A phenylalanine on a loop was the most distinctive residue of the site, offering an aromatic ring beside a helical surface of leucines, methionine and glutamates. The site belonged to a hydrogenase maturation protease from Rhodospirillaceae, and the binder was a helical miniprotein of 87 residues. All structures and outcomes described here were computed, and none was measured.

Target sequence: MRREEASPLLVIGVGNAWRHDDGAGPAVAERLAERVATLILPGEGTELLEAWREADRVIVVDAMQSGAPVGTVRRFDALEAPLPARSFPHLSHSFGLPEAVEMARLLGGLPRELTVFGIEAGDLSFGRGLGPDVADAVGRLAGEIMER

Starting binder sequence: KKEKIKKFKKKYKKLEKKLNKVMDREPKNPEEVLESAQEIRKIVQKIIAAADKLKKDVDLNPKELKELRKMMYKIFMKTKKWTKKNN

A model of the two together, with the target as the first chain:
């Protein structure tokens, strides 16, 4: 286990639980809340930038739309390369996760570790609850993060 | 080196003017807010891409890097202000 003088993990679940599969990120964060520091955010990019300024090791979980099968999980090392911005569309009208990552890179404010997991969404209509493939992906990813 | 920085500053200034024009609109409904947000995102993406290219193509010294960060921070703050007003 590598020790970095009190470098706890922060997990940020991004999305809106009132938009079915857009609640995937929040659902992962909720599953982990008893074990790690978590935060649930709507995905507005300036808020994201401010949130990870206070943490050293960060995982962000967000819904994706990339054309992959619903429930597909992809991992991105945001320190290594830009996120595919087209795959992280906003349901809101704000500066979002891909832009926040790149702005932080330019401003010098990236955490020492920043991992993004994208979960492919199927249903983004108004309403609560995850589709079965997304719910399964949430459970698998939460378990995977727990083992880190 | 000087020529690439000058080219970046010219592109940045042009994009910043476009950004200001979009941000100065007064959207009347959620659809117009969304349209402006999409335009802002595209402009911000272009500014980011130009800055990334400058950093990749040129070894910026500390003074030049600090200046770039101030320019990018200005874009960040404009976006934050617009989002707060229209959210």
């Amino acid at each position: 286990m590598r020790r970095e003088e009190a470098s706890p993990l922060l997990v940020i679940g991004v999305g809106n639980a009132w938009r079915h599969d857009d609640g995937a990120g929040p659902a992962v964060a909720e599953r982990l809340a008893e074990r790690v520091a978590t935060l649930i955010l709507p995905g507005e990019g300036t808020e994201l930038l401010e949130a990870w300024r206070e943490a050293d090791r960060v995982i962000v979980v967000d819904a994706m739309q990339s054309g992959a099968p619903v429930g597909t999980v992809r991992r991105f090392d945001a320190l290594e390369a830009p996120l595919p911005a087209r795959s992280f569309p906003h349901l809101s009208h704000s500066f979002g996760l891909p832009e926040a990552v790149e702005m932080a890179r330019l401003l010098g404010g990236l955490p020492r570790e920043l991992t993004v997991f994208g979960i492919e969404a199927g249903d983004l209509s108004f309403g609560r609850g995850l589709g079965p493939d997304v719910a399964d992906a949430v459970g698998r990813l939460a378990g995977e993060i727990m083992e880190r | 080196k000087k020529e690439k920085i000058k080219k970046f500053k010219k592109k940045y200034k042009k994009l910043e003017k476009k950004l200001n024009k979009v941000m100065d609109r007064e959207p009347k409904n959620p659809e117009e807010v969304l349209e402006s947000a999409q335009e802002i995102r595209k402009i911000v993406q272009k500014i980011i891409a130009a800055a990334d290219k400058l950093k990749k193509d040129v070894d910026l010294n500390p003074k030049e890097l600090k200046e770039l960060r101030k320019m990018m921070y200005k874009i960040f703050m404009k976006t934050k202000k617009w989002t707060k007003k229209n959210n």

In the starting model, the binder's second helix placed V44 against that phenylalanine, target F95. Binder R41 formed a salt bridge with target E99 and a hydrogen bond to the backbone of target F88, while binder I48 lay across target E99, E102, M103 and L106. From the third helix, M72, Y73 and F76 together covered a largely nonpolar patch that included target L49, M103, L106 and L107. In each round, a script mutated the best binder so far, called the incumbent, and the variant was compared with it.

The first round introduced R41K+M72F, which came out far behind in the prediction. Lysine still touched target E99, but it lacked arginine's salt bridge and its hydrogen bond to the target's F88 backbone. At binder position 72, phenylalanine kept target L106 and lost M103, and binder V44 and I48 also gave up nonpolar contacts. New hydrogen bonds to target S94 apparently did not compensate, although the loss could not be assigned to either mutation alone.

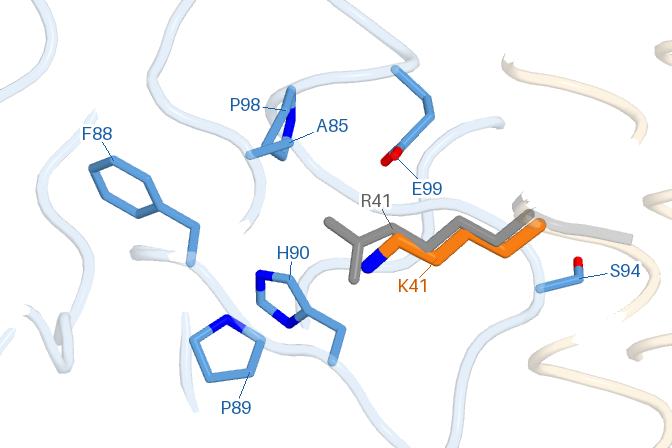
R41K near target F88, S94 and E99, with the old side chain in gray, the new one in orange and target residues in blue. In every panel, a dashed line is a polar contact in that particular model; the discussion ignores those that don't recur across predictions.

R41A+K55R, also made from the starting design, was predicted to be neutral. Alanine at binder position 41 touched only target S94, giving up both the salt bridge and the hydrogen bond, while arginine at 55 settled against target L106, which the lysine had only grazed. Either the polar contacts of R41 were worth less than they appeared, or the second mutation offset their loss. The incumbent stayed.

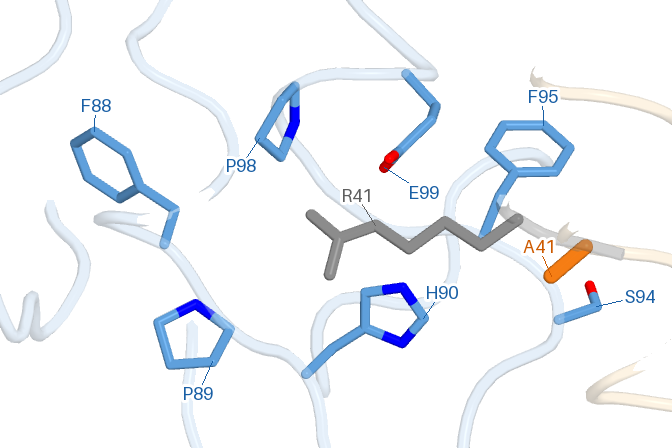
R41A with target F88, S94, F95 and E99.

Next came R41F+A51K, which was far inferior by the score. The model could not place this variant reliably on the target, so there were no new contacts to read. A rigid ring may have fitted poorly between the target's loop and E99, or a long, charged lysine may have been unwelcome where binder A51 had rested against target L106.

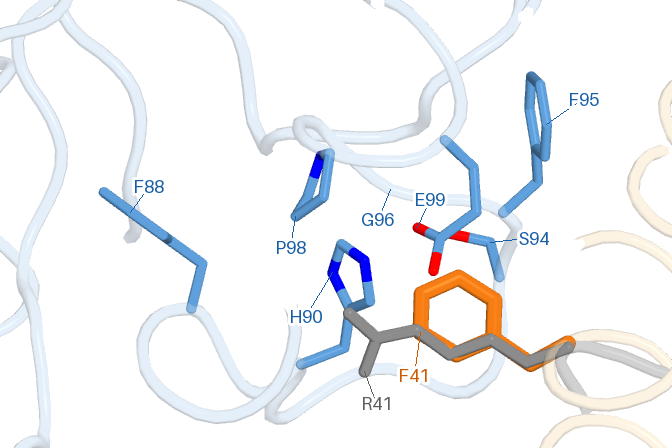
R41F laid onto the earlier design's pose, near target F88, H90, S94 and E99.

With E35K+F76L, the design came out ahead in the prediction. Binder position 35, on the second helix, made no lasting target contact with either side chain. On the third helix, leucine at 76 kept the phenylalanine's contacts with target L49, F95 and M103 but no longer reached T46, and binder R69 gained a hydrogen bond to the backbone of target L106. A smaller nonpolar side chain plausibly let the helix sit better, though an indirect effect of the charge reversal could not be excluded. Both mutations entered the incumbent.

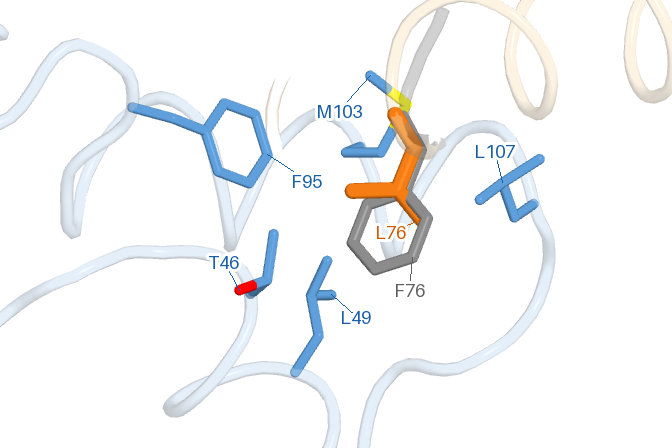
F76L among target T46, L49, F95 and M103.

The pair R41I+Y73V was predicted to be strongly deleterious, and no dependable binding arrangement emerged. In the incumbent, binder R41 had touched target H90 and S94 alongside its polar contacts, and binder Y73 had leaned on target L107. Isoleucine and valine both branch close to the backbone, which is less favorable in a helix, and neither has the reach of the residue it replaced. Either property might have mattered.

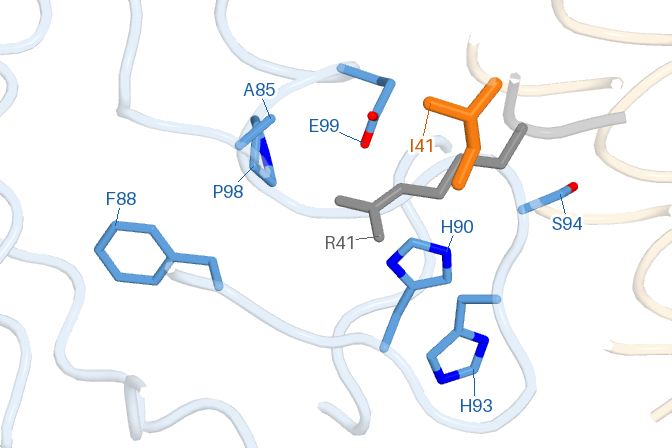
R41I beside target F88, H90, S94 and E99.

R41H+T83V left the score essentially unchanged. Histidine lost the salt bridge but lay against target S94, F95 and E99, with a hydrogen bond between its own backbone and that of S94. Valine at binder position 83 touched target E44 as the similarly shaped threonine had. This was further evidence that a design could hold its level without arginine at 41, but neither mutation was kept.

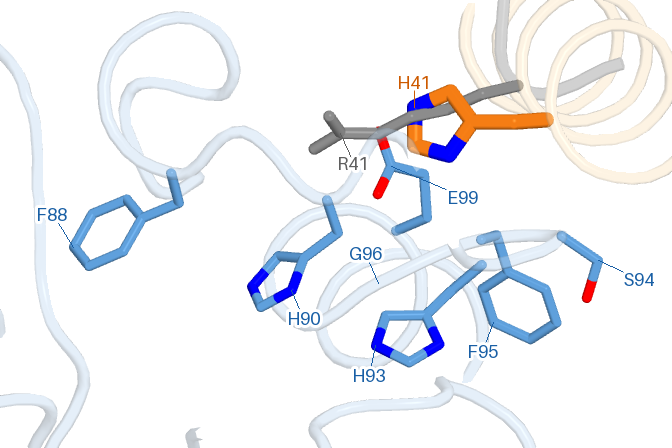
R41H with target F88, S94, F95 and E99.

The single mutation I48W put the design far behind in the prediction, and the model found no convincing placement for it. Isoleucine, on the binder's second helix, had fitted against target E99, E102 and M103. Tryptophan is also hydrophobic, but its double ring is much larger, and the likeliest explanation was that this central position had no room for it.

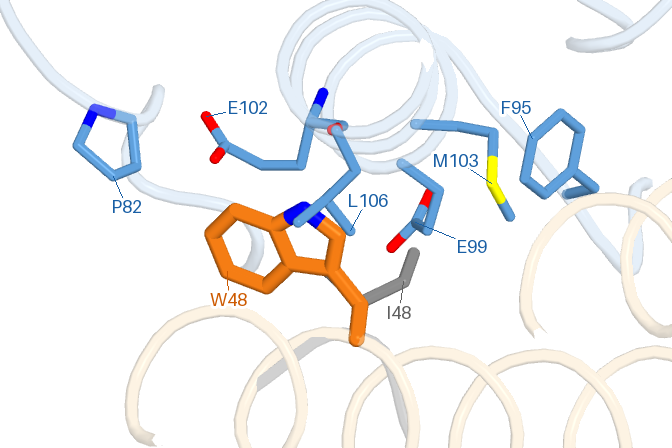
I48W laid onto the earlier design's pose, facing target E99, E102, M103 and L106.

M72R, likewise made alone, was far inferior by the score and left the binder's position uncertain. Methionine had supplied a flexible, uncharged chain against target M103 and L106. Arginine is flexible too, but it is longer and its charged tip needs water or a polar partner. Forcing it into that nonpolar contact was probably costly.

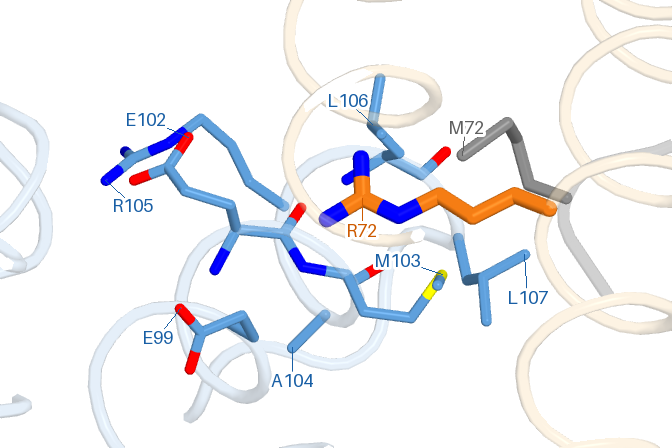
M72R laid onto the earlier design's pose, near target M103, L106 and L107.

For K55M+L76K, the predicted effect was neutral. Methionine at binder position 55 only brushed target L106, which the lysine there had been contacting. The new lysine at 76 still met target L49 and M103 but lost F95, and binder Y73 slipped off target L107. Lysine's hydrocarbon stem may have stood in for leucine while its charge pointed toward water, a substitution that position 76 seemed able to tolerate. The incumbent was retained.

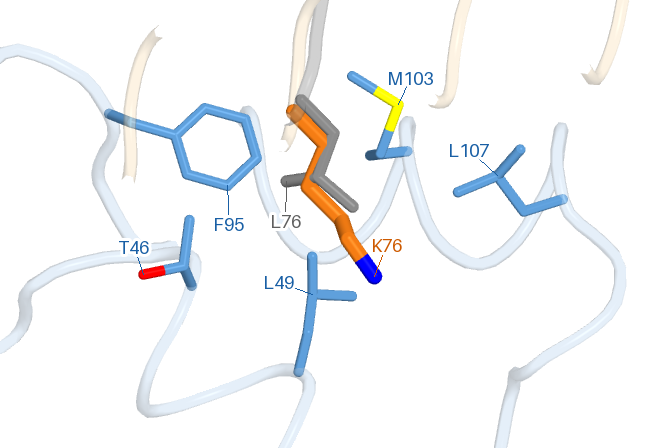
L76K among target L49, F95 and M103.

The following round combined I48L+L76R and came out behind in the prediction. Leucine at binder position 48 kept target E99 and M103 but lost E102. Arginine at 76 touched the same target residues as lysine had, L49 and M103, while binder M72 lost its contact with M103. Since a positive charge at 76 had just been tolerated, charge alone was an unlikely explanation; arginine's broader tip or the altered branching at 48 may have disturbed the fit.

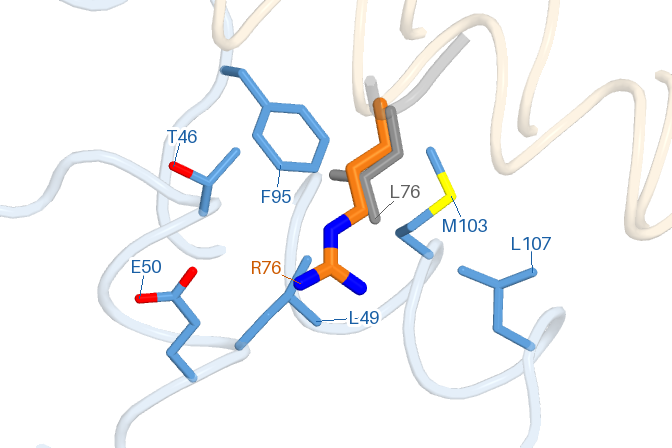
L76R with target L49, E50, F95 and M103.

A37V+R41P was predicted to be deleterious. Valine at binder position 37 touched target H93 where alanine had touched S94, and proline retained only S94 from arginine's former partners. Binder I40 also lost target S94, and binder L76 lost target M103. Proline lacks the backbone hydrogen that a helix needs, so distortion of the second helix was a reasonable suspicion, though valine may have contributed.

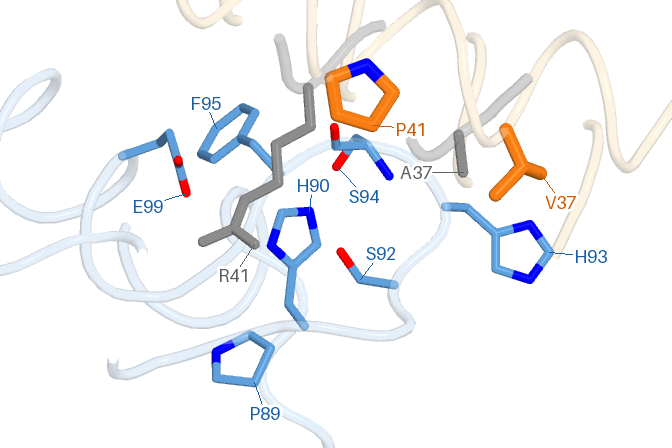
R41P and A37V beside target H93, S94, F95 and E99.

R69Q on its own was superior by the score and was carried forward. Glutamine, on the binder's third helix, made the same contacts as arginine: a hydrogen bond to the backbone of target L106 and a contact with L107. The contacts therefore did not explain the gain. A shorter, neutral donor may simply have served this leucine-rich edge at a lower cost.

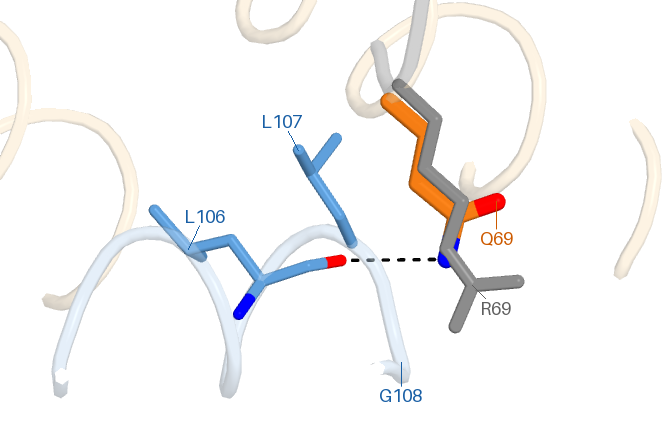
R69Q next to target L106, L107 and G108.

The variant D52P+K80E fell far behind the new incumbent in the prediction. Proline removed the aspartate that had sat near the like charge of target E102, but it made no stable contact and risked bending the second helix. Glutamate at binder position 80 touched target T46 as lysine had, while bringing a negative charge near target E50. Both were plausible liabilities, and the round did not separate them.

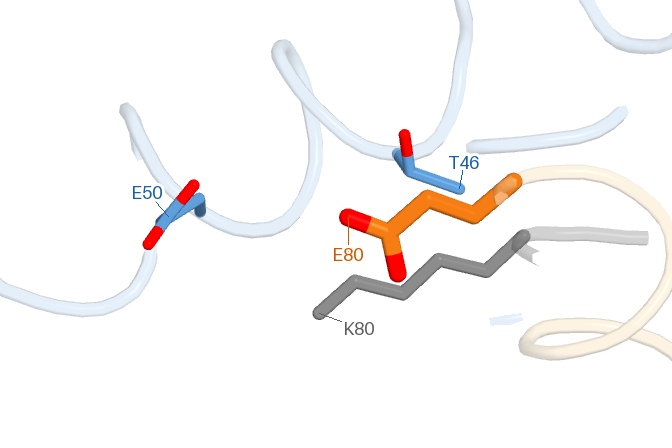
K80E near target T46 and E50.

R41N+L76F was predicted to be strongly deleterious. Asparagine formed hydrogen bonds to target E99 and the S94 backbone, but lost the salt bridge and the link to F88. The restored phenylalanine at binder position 76 reached target T46 and E50 and kept L49 and M103, yet no longer touched F95. The result fitted a preference for leucine at 76, although the asparagine could have shared the cost.

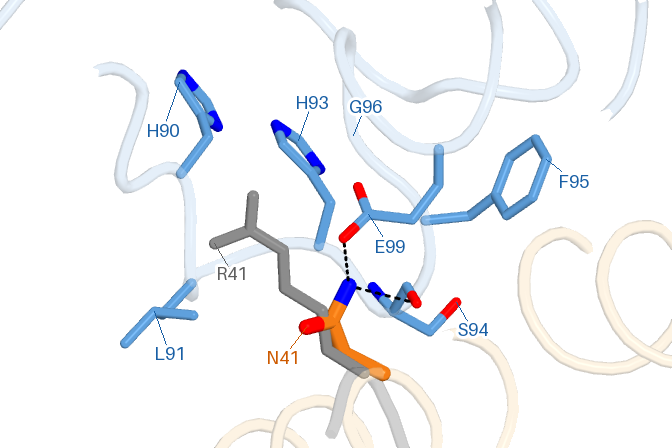
R41N with target H90, S94, F95 and E99.

Tested singly, A51Y was inferior by the score. Tyrosine touched target L106 as alanine had, and binder D52, K55 and M72 gained contacts with target L106 or L107. However, binder Q69 lost its hydrogen bond to the L106 backbone, and binder I48 lost target E102. The large ring seemed to have rearranged this edge of the interface, and the added contacts did not yield a better design.

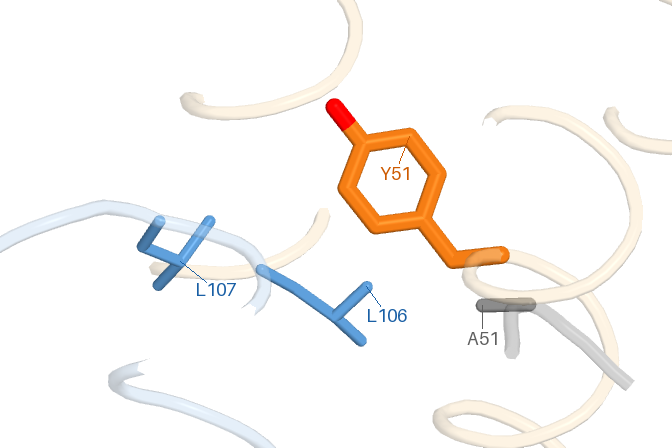
A51Y against target L106 and L107.

D52E+T79I was predicted to be beneficial, and both mutations joined the incumbent. Glutamate at binder position 52 remained near the like charge of target E102, but its longer chain now lay against E102 and L106. Isoleucine at 79 kept threonine's contact with target F95 and offered the ring a wholly nonpolar surface. Farther away, binder Q38 gained a contact and a backbone hydrogen bond with target L91, while binder I48 lost target E102. Better nonpolar packing was a plausible cause, though neither mutation was isolated.

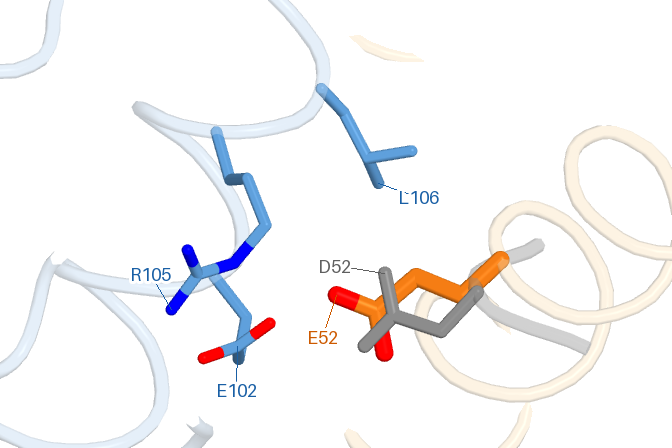
D52E with target E102, R105 and L106.

L76F+I79T, which restored the starting residues at both positions, came out behind in the prediction. Phenylalanine again reached target T46 and E50 at the expense of F95, while threonine touched target T46 and F95. Along the loop, binder Q38 lost target L91 and binder R41 lost its hydrogen bond to target F88. With E52 still present, the comparison supported leucine and isoleucine as a pair beside the target's phenylalanine.

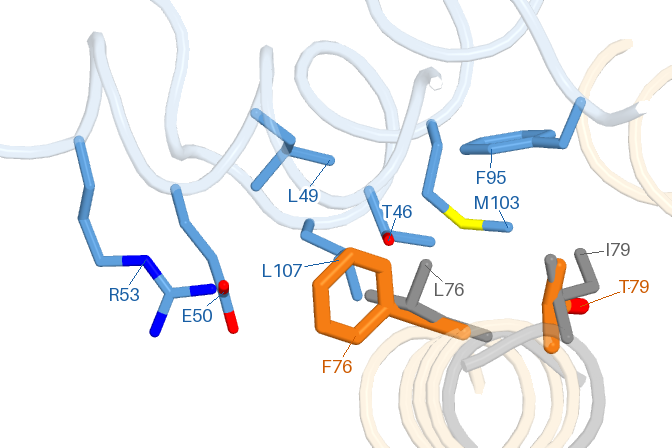
L76F and I79T among target T46, L49, E50, F95 and M103.

A37S+K80R finished level with the incumbent in the prediction. Serine at binder position 37 added a hydrogen bond to the backbone of target S94, but arginine at 80 only skimmed target T46 and E50, where lysine had formed a salt bridge with E50. Binder Q38 lost target L91, and binder L76 lost target M103. Gains and losses may have cancelled, and the mutations were not kept.

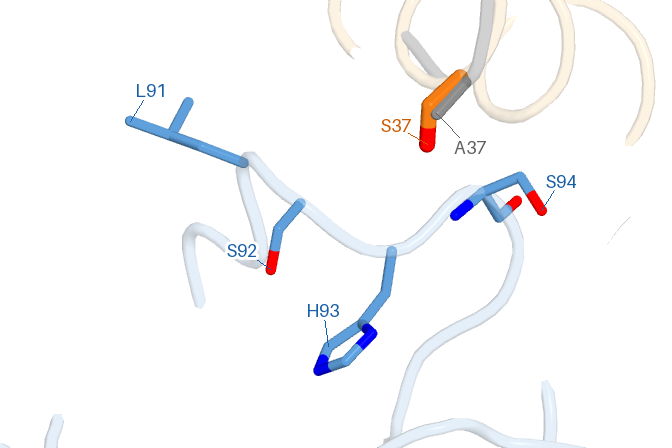
A37S beside target L91, S92, H93 and S94.

The best design overall thus carried E35K+D52E+R69Q+F76L+T79I. It was far superior to the starting design by the score, and its interface was modelled with confidence.

Final binder sequence: KKEKIKKFKKKYKKLEKKLNKVMDREPKNPEEVLKSAQEIRKIVQKIIAAAEKLKKDVDLNPKELKELQKMMYKILMKIKKWTKKNN

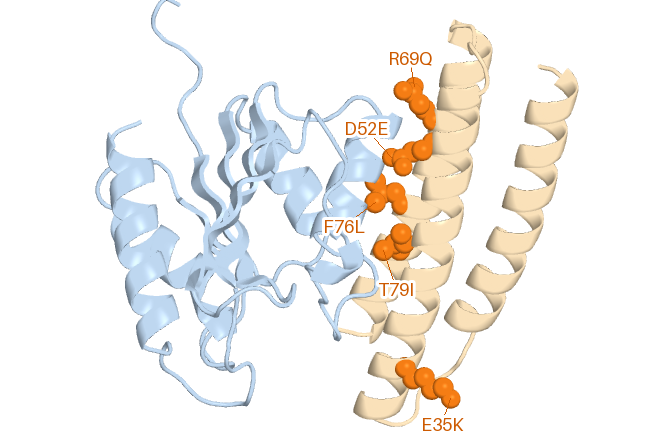
The whole final complex, with the target in pale blue, the binder in pale orange and the side chains that differ from the start as orange spheres.

For this target, the predictions favored a binder that covered L49, F95, M103 and L106 with nonpolar side chains of moderate size. On the binder, that meant isoleucine at 48, methionine at 72, and leucine at 76 paired with isoleucine at 79, with V44 also resting on the target's phenylalanine. Beside target L106, they favored a small residue at binder position 51 and a neutral hydrogen-bond donor at 69, while glutamate at 52 was acceptable despite the nearby target E102.

The polar edges of the final model were held by binder Q38 at the target loop, R41 and Q45 at target E99, and K80 at target E50. Arginine at 41 was never bettered, although alanine and histidine each appeared in a neutral pair. The predictions argued most directly against large aromatic rings at 48 and 51 and against arginine at 72. Less directly, because those mutations came in pairs, they discouraged proline within the second helix, an acidic residue at 80 and a return to phenylalanine at 76.